# Side-chain swaps in a minibinder for elongation factor 1-beta

The target was elongation factor 1-beta from a Candidatus Woesearchaeota archaeon.

Target sequence: MAGIIITFKVVLESPEVDFEAVKDKVISAIEGYDCDIGNATIEEVAYGIKAIKIIFLMDEKKGGTENLEEKLKEIEGVSSVEVLDVRRAVG

Starting binder: PLEFYRQFQFDKKNLPVQVKIMLTVFRDWIEELIEEEGFYEDYEEIVEILREQIEKLGAEQIEKYGLGYYDLKDLLREAIDEVLANQ

Backbone model:
């Protein structure tokens, strides 16, 4: 199966956003899109604003990531979704 | 012993997602090295140049993804073979 490895940066709206709750929803949305999560980490962007950096595998037959990006932007507490990297997976 | 790891055979169709990510990162590092330095020697030179990066990435991945039974040199060899097969 040919896959694409994608890295998203999901920026939270404010320092008061419940990071764990948003992370759980983001992971659930990506898994619900039939993607396999490889890694999810937290990073601080500025002034207490946090981002979730998620690396996952998606079947290349699903086309682009635009629909998944829009779903993630709809999650309460998410300010933006950036596509940091897209690579064809080994295999 | 460490030789135990060399007996694992990679079935590319059934690799765990974390292993696929590692192999993909290694492949891309090797391709970048070829573009910047002009690779034309052998894989042992590539391994030595990337040793520091592999050790750093391996420690993080071993702790986070449970990759302790995979030999990172075997993963790098597979990635080098992938790059060379596409040359």
């Amino acid at each position: 199966m040919a896959g694409i490895i994608i890295t998203f940066k999901v920026v939270l709206e404010s320092p008061e956003v419940d990071f764990e709750a948003v992370k759980d929803k983001v992971i659930s949305a990506i898994e619900g899109y039939d993607c396999d999560i490889g890694n999810a980490t937290i990073e601080e962007v500025a002034y207490g604003i946090k981002a979730i950096k998620i690396i996952f595998l998606m079947d290349e037959k699903k086309g682009g990531t635009e629909n998944l990006e829009e779903k993630l932007k709809e999650i309460e507490g998410v300010s933006s979704v950036e596509v940091l990297d897209v690579r064809r997976a080994v295999g | 012993p460490l030789e135990f790891y060399r007996q694992f055979q990679f079935d590319k169709k059934n690799l765990p997602v974390q292993v696929k990510i590692m192999l993909t990162v290694f492949r891309d590092w090797i391709e970048e090295l070829i573009e910047e330095e002009g690779f034309y020697e052998d894989y042992e030179e590539i391994v030595e140049i990337l040793r520091e990066q592999i050790e750093k990435l391996g420690a993080e991945q071993i702790e986070k993804y449970g990759l302790g039974y995979y030999d990172l040199k075997d993963l790098l060899r597979e990635a080098i073979d992938e790059v060379l097969a596409n040359q």

All structures here were predicted, and every verdict on binding was computed from them rather than measured.

## Lys20Arg + Thr24Glu + Val25Phe + Tyr65Phe

In the binder's second helix, Thr24 lay against target Ile5, Arg87 and Ala89 and hydrogen-bonded to the Val90 backbone, while Lys20 and Val25 only grazed the target. Binder Tyr65 met target Asn39.

The variant ranked worse than the start, which remained the current lead. It could not be placed reliably on the target, so contacts offered no explanation.

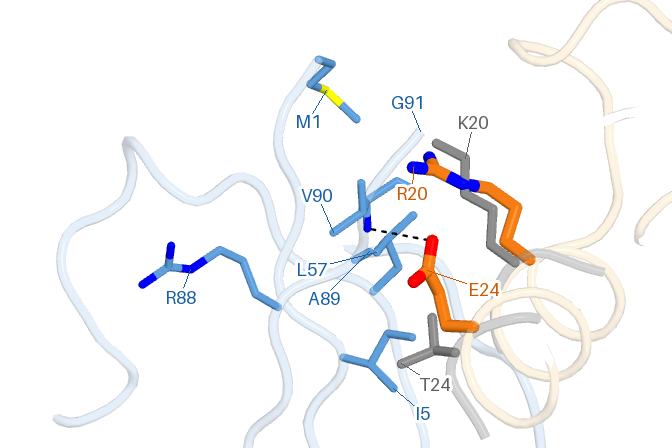
Thr24Glu and Lys20Arg near target Met1, Ile5, Leu57 and Val90, with old side chains gray, new ones orange and target residues blue. Only one of the repeated predictions is pictured each time, with dashes for its possible hydrogen bonds; the text goes by what most predictions agree on, which may be fewer bonds.

## Val25Trp + Arg27Trp

Binder Val25 brushed target Arg87, while Arg27 hydrogen-bonded to the target's Arg88 backbone and leaned on Val90.

This pair was a poorer predicted binder, with no dependable binding geometry. Tryptophan may have been too bulky, or unable to replace arginine's hydrogen bond.

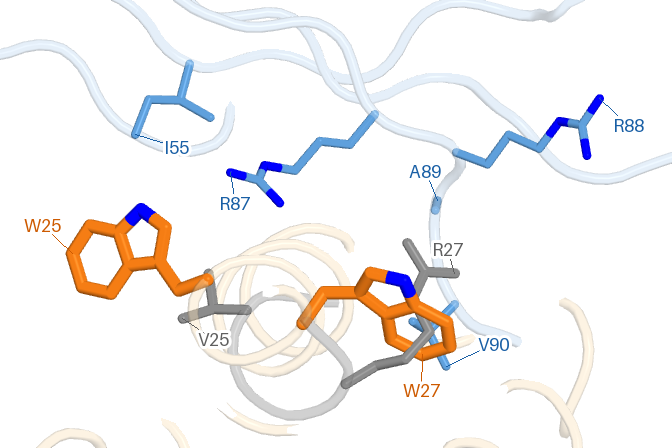
Arg27Trp and Val25Trp with target Ile55, Arg87, Arg88 and Val90.

## Val25Phe + Glu44Lys

Binder Val25 scarcely reached target Arg87, and Glu44, in the third helix, had no lasting contact.

The variant ranked better and became the current lead. Phe25 rested against Arg87, while Lys44 stayed clear. An aromatic ring can stack against arginine, making Phe25 the likelier contributor, although it had not rescued the first variant.

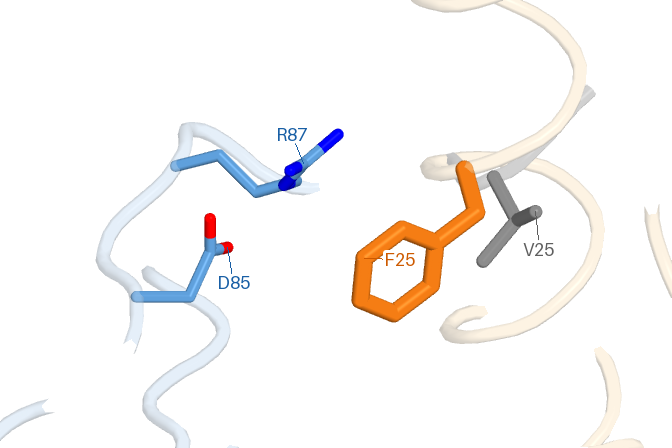
Val25Phe beside target Asp85 and Arg87.

## Arg27Ala + Asp28Ala

Binder Arg27 bonded to the target's Arg88 backbone, and Asp28 formed a salt bridge with target Arg87.

Trimming both was predicted to weaken binding and left the placement uncertain. Alanine's methyl group can make neither interaction, which was the probable cost.

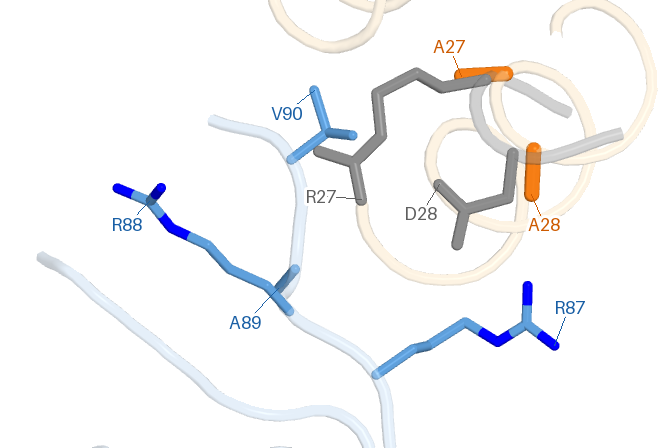
Arg27Ala and Asp28Ala with target Arg87 through Val90.

## Leu23Phe + Phe25Leu + Arg27Asp + Tyr65Ser

Binder Leu23 and Arg27 both touched target Val90, Phe25 lay against Arg87, and Tyr65 skimmed Asn39.

The variant ranked far worse, and no trustworthy complex emerged. Losing both the ring at 25 and the long hydrogen-bond donor at 27 may have mattered, but the swaps could not be separated.

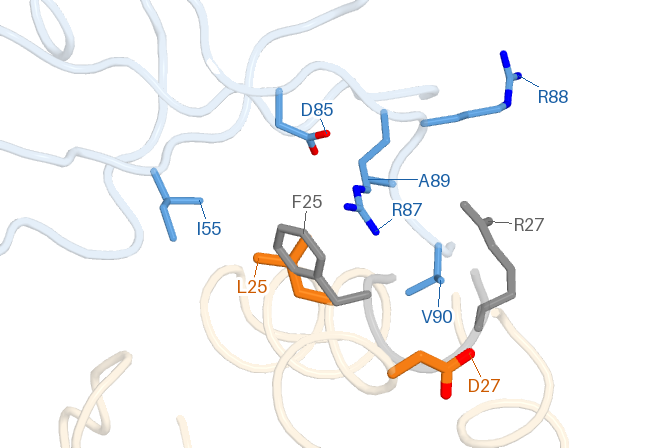
Phe25Leu and Arg27Asp with target Ile55, Arg87, Arg88 and Val90.

## Leu33Asn + Gly66Ala

Both positions lay in binder loops, Leu33 without a steady contact and Gly66 just reaching target Asn39.

The result was a better predicted binder and took over as the current lead. Neither new residue held the target, but the binder shifted, bringing its Phe4, Phe8 and Lys20 against target Ile55, Asn39 and Leu57, respectively. The benefit was probably indirect, perhaps through altered loop shape.

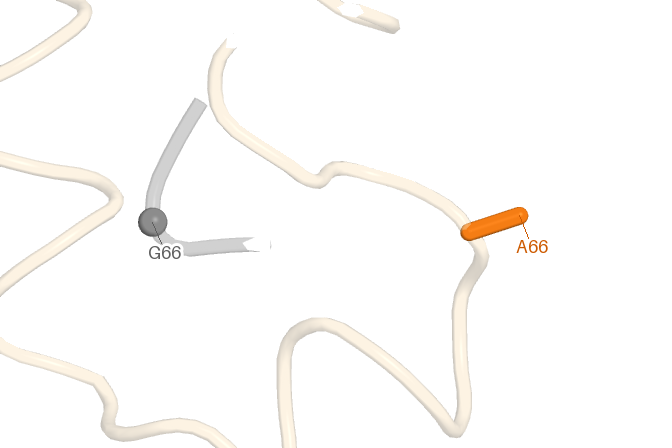
Gly66Ala, with the old binder laid onto the new pose and no target residue close enough to draw.

## Gly58Ser

Gly58 sat in a binder loop and made no persistent target contact.

This single swap ranked far better and was carried forward. Ser58 also stayed off the target, yet binder Lys20 gained a hydrogen bond to the target's Val90 backbone, Phe25 reached Ile55, and Ala66 met Gly91. Serine allows fewer backbone conformations than glycine and may have steadied the fold behind the interface.

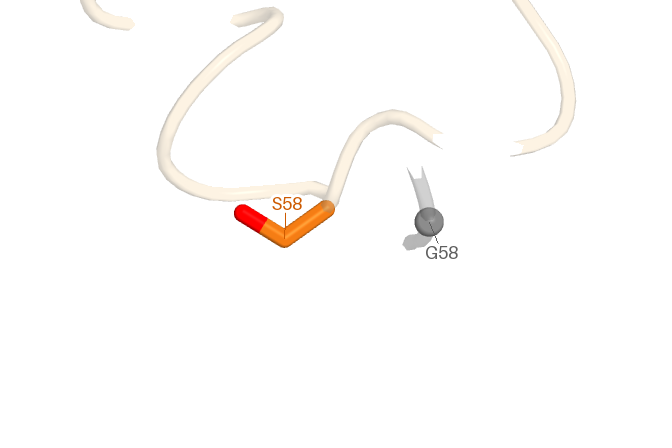
Gly58Ser, with the old binder superimposed on the new pose and no target residue near enough to show.

## Tyr5Phe + Met22Leu + Ile34Pro + Leu75Ser

Of these binder residues, only Leu75, in the fifth helix, touched the target, glancing off Val90.

Together the swaps were predicted to strengthen binding, and all joined the current lead. None of the new residues made a stable contact, so the interface did not explain the gain.

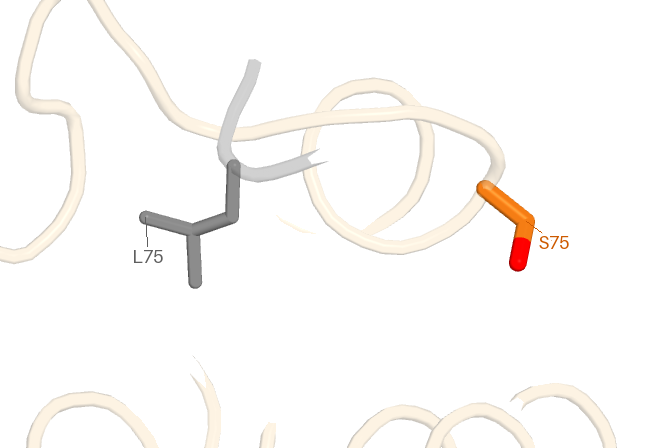
Leu75Ser, with the old binder overlaid on the new pose and no target residue within drawing range.

## Val17Ala + Glu60Asp + Lys73Asp + Glu82Asp

Binder Val17, in the second helix, lay against target Asp36 and Leu57. The other three had no regular target partners.

The variant ranked better and became the current lead. Ala17 kept valine's partners, while binder Phe8, Asn14 and Ile21 gained target Gly38, Ile37 and Phe56, respectively. A smaller side chain may have let the helix settle closer to the target's strands, though the new aspartates could have helped indirectly.

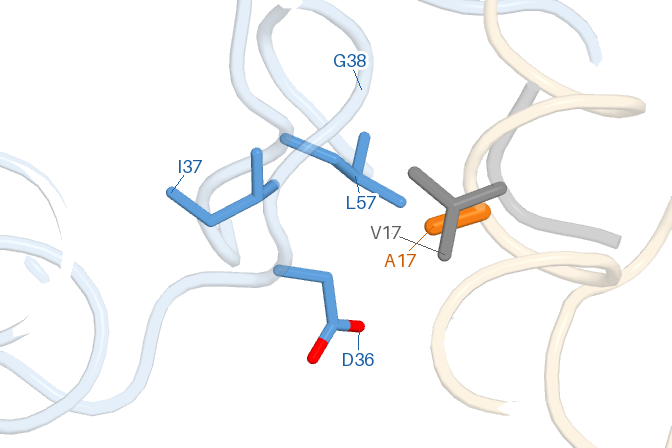
Val17Ala with target Asp36, Ile37, Gly38 and Leu57.

## Phe8Ser + Thr24Gln + Phe25Asp + Leu67Ile

Binder Phe8 covered target Gly38 and Asn39, Thr24 bonded to the Val90 backbone, and Phe25 spanned Ile5, Ile55 and Arg87. Leu67 grazed the target's tail.

This was a far poorer predicted binder. Ser8 lost contact, and binder Lys20 lost its bonds to the target's backbone, although Gln24 kept its own. Asp25 formed a salt bridge with Arg87 but abandoned the isoleucines. The new charge pair apparently could not offset the combined losses.

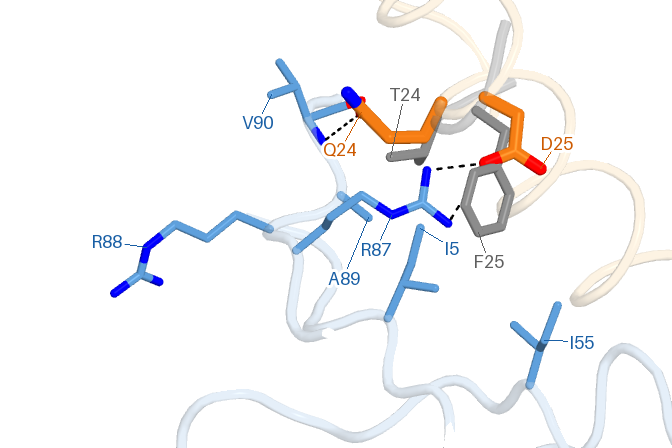
Thr24Gln and Phe25Asp with target Ile5, Ile55, Arg87 and Val90.

## Thr24Asp + Leu67Arg

Binder Thr24 combined its Val90 hydrogen bond with packing against target Ile5, Arg87 and Ala89. Leu67 lightly touched target Val90 and Gly91.

The pair ranked worse. Asp24 paired with Arg87 but lost Ala89 and the Val90 bond, and Arg67 made no steady contact. Binder Arg27 also let go of the Arg88 backbone, though Tyr69 gained a bond to Val90. A carboxylate probably suited this partly nonpolar site less well than threonine's methyl and hydroxyl groups.

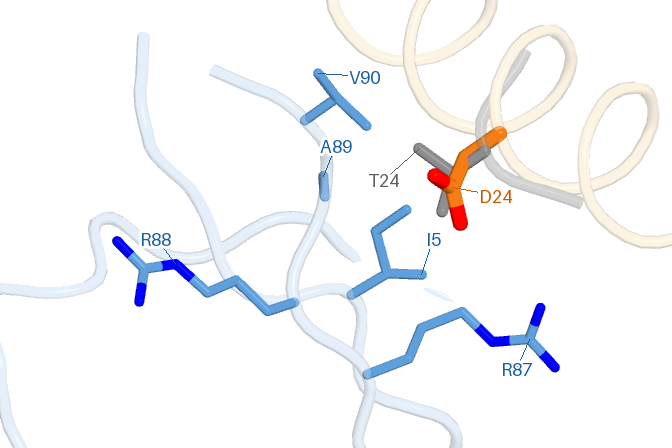
Thr24Asp with target Ile5, Arg87, Ala89 and Val90.

## Arg27Ile

Binder Arg27 reached both the target's Arg88 backbone and Val90.

On its own, this swap was predicted to weaken binding. Ile27 still touched Val90, but its hydrocarbon side chain could not form the hydrogen bond. That bond was probably arginine's key contribution, consistent with the earlier variants carrying tryptophan, alanine or aspartate here.

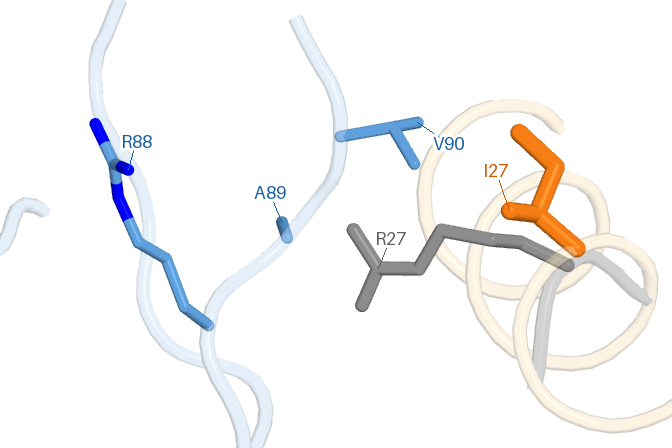
Arg27Ile beside target Arg88, Ala89 and Val90.

## Lys13Gln + Asp28Asn

Binder Lys13 and Asp28, toward opposite ends of the second helix, formed salt bridges with target Glu31 and Arg87, respectively.

The ranking was essentially unchanged, and the current lead stayed. Both bridges faded to light touches. They apparently added little, perhaps because water competes well for exposed charges.

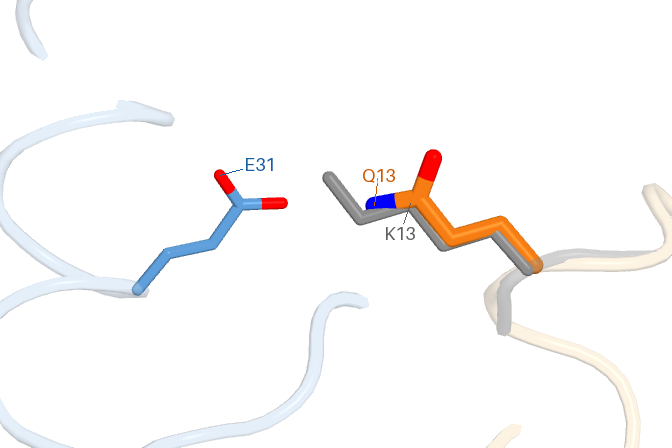
Lys13Gln beside target Glu31.

## Asn14His + Leu67Phe

Binder Asn14 rested on target Ile37, and Leu67 brushed Val90 and Gly91.

A poorer predicted binder resulted. Both rings kept the old partners, but binder Ala66 lost target Gly91. Phe67 may have disturbed its loop, though the contacts gave only a weak clue.

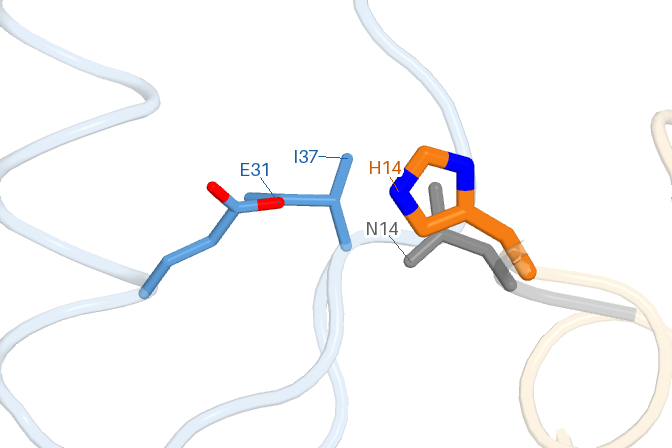
Asn14His with target Glu31 and Ile37.

## Phe25Val + Asp28Ser

Binder Phe25 lay across target Ile5, Ile55 and Arg87, with Asp28 also engaging that arginine.

The variant ranked worse. Ser28 still hydrogen-bonded to Arg87, but Val25 no longer held the target. Since losing the salt bridge had been tolerated with Asn28, the missing ring was the likelier cause.

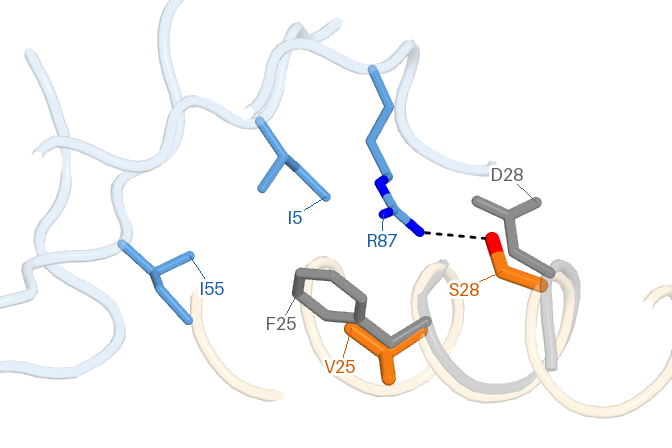
Phe25Val and Asp28Ser with target Ile5, Ile55 and Arg87.

## Lys20Arg + Phe25Asn

Binder Lys20 bonded to the backbones of target Met1 and Val90 and ran alongside Leu57 and Ala89. Phe25 covered the Ile5 and Ile55 patch.

These swaps were predicted to weaken binding. Arg20 preserved lysine's contacts, whereas Asn25 merely grazed Arg87, and binder Ile21 lost target Phe56 and Leu57. Reduced hydrophobic packing again seemed responsible.

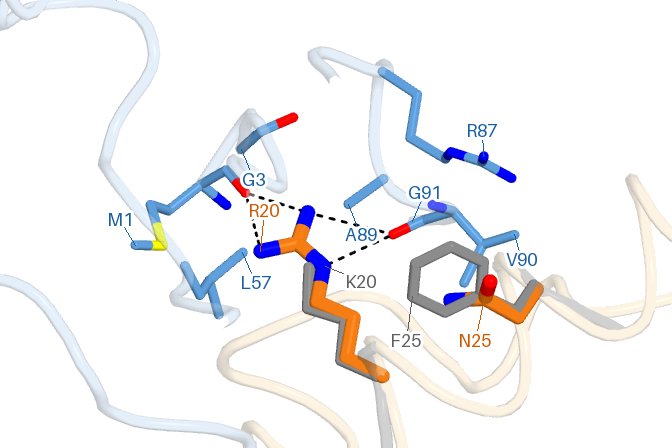
Lys20Arg and Phe25Asn with target Met1, Leu57, Arg87 and Val90.

## Thr24Leu + Gly68Gln

Binder Thr24 hydrogen-bonded to the target's Val90 backbone, and Gly68, in a loop, just reached Gly91.

The variant ranked far worse. Leu24 kept threonine's packing partners but not its hydrogen bond, and Gln68 lost contact. Binder Lys20 also lost its bond to Val90, although Arg27 gained one. Leucine's bulk and missing hydroxyl may have unsettled the target's tail, but replacing the loop glycine could also have contributed.

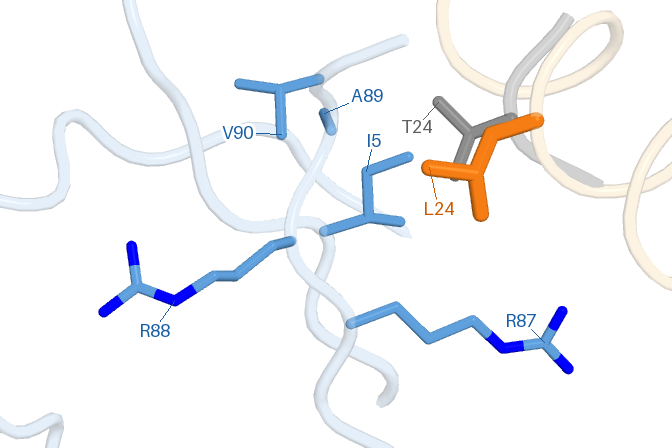
Thr24Leu with target Ile5, Arg87, Ala89 and Val90.

## Gln9Glu + Lys64Arg

Binder Gln9, in a loop, had no steady partner. Lys64 made a backbone-to-backbone hydrogen bond with target Met1.

The variant ranked about the same and was not adopted. Arg64 kept the bond, as expected for an interaction that needs no side chain. Binder Ile21 lost target Leu57 and Phe25 lost Ile5, a reminder that individual contacts can lapse at little predicted cost.

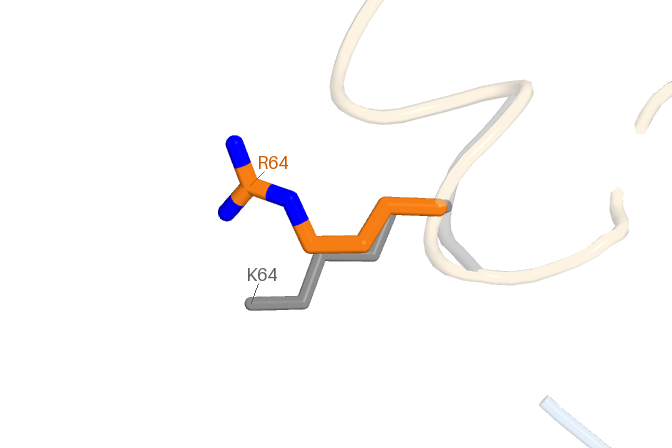
Lys64Arg, with no target residue close enough to draw.

## What this target wants from a binder

The best design was the lead established by Val17Ala + Glu60Asp + Lys73Asp + Glu82Asp. It also carried Val25Phe + Glu44Lys, Leu33Asn + Gly66Ala, Gly58Ser, and Tyr5Phe + Met22Leu + Ile34Pro + Leu75Ser. It ranked far better than the start, with a confidently predicted interface.

Final binder: PLEFFRQFQFDKKNLPAQVKILLTFFRDWIEENPEEEGFYEDYKEIVEILREQIEKLSADQIEKYALGYYDLDDSLREAIDDVLANQ

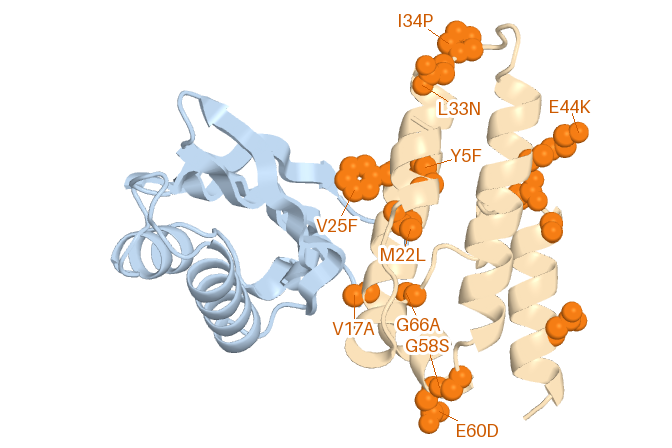
The final complex, with the target pale blue, the binder pale orange and side chains that differ from the start as orange spheres.

The predictions favored a helix presenting nonpolar side chains to the target's strands: a small residue at binder position 17 against Asp36 and Leu57, Ile21 against Ile5, Ile55, Phe56 and Leu57, and phenylalanine at 25 across Ile5, Ile55 and Arg87. Binder Phe4, Phe8 and Tyr65 extended that surface.

They also favored hydrogen bonds to the backbone at the target's ends, made by a long basic residue at binder position 20, compact threonine at 24 and arginine at 27. Away from the interface, serine was strongly preferred to glycine at 58, whereas the salt bridges from 13 and 28 appeared dispensable.

The changes to avoid, judging mostly from combined swaps, were shrinking Phe25 or making it polar, putting larger or charged residues at 24, removing the donor at 27, and trading packing or backbone hydrogen bonds for a salt bridge to target Arg87.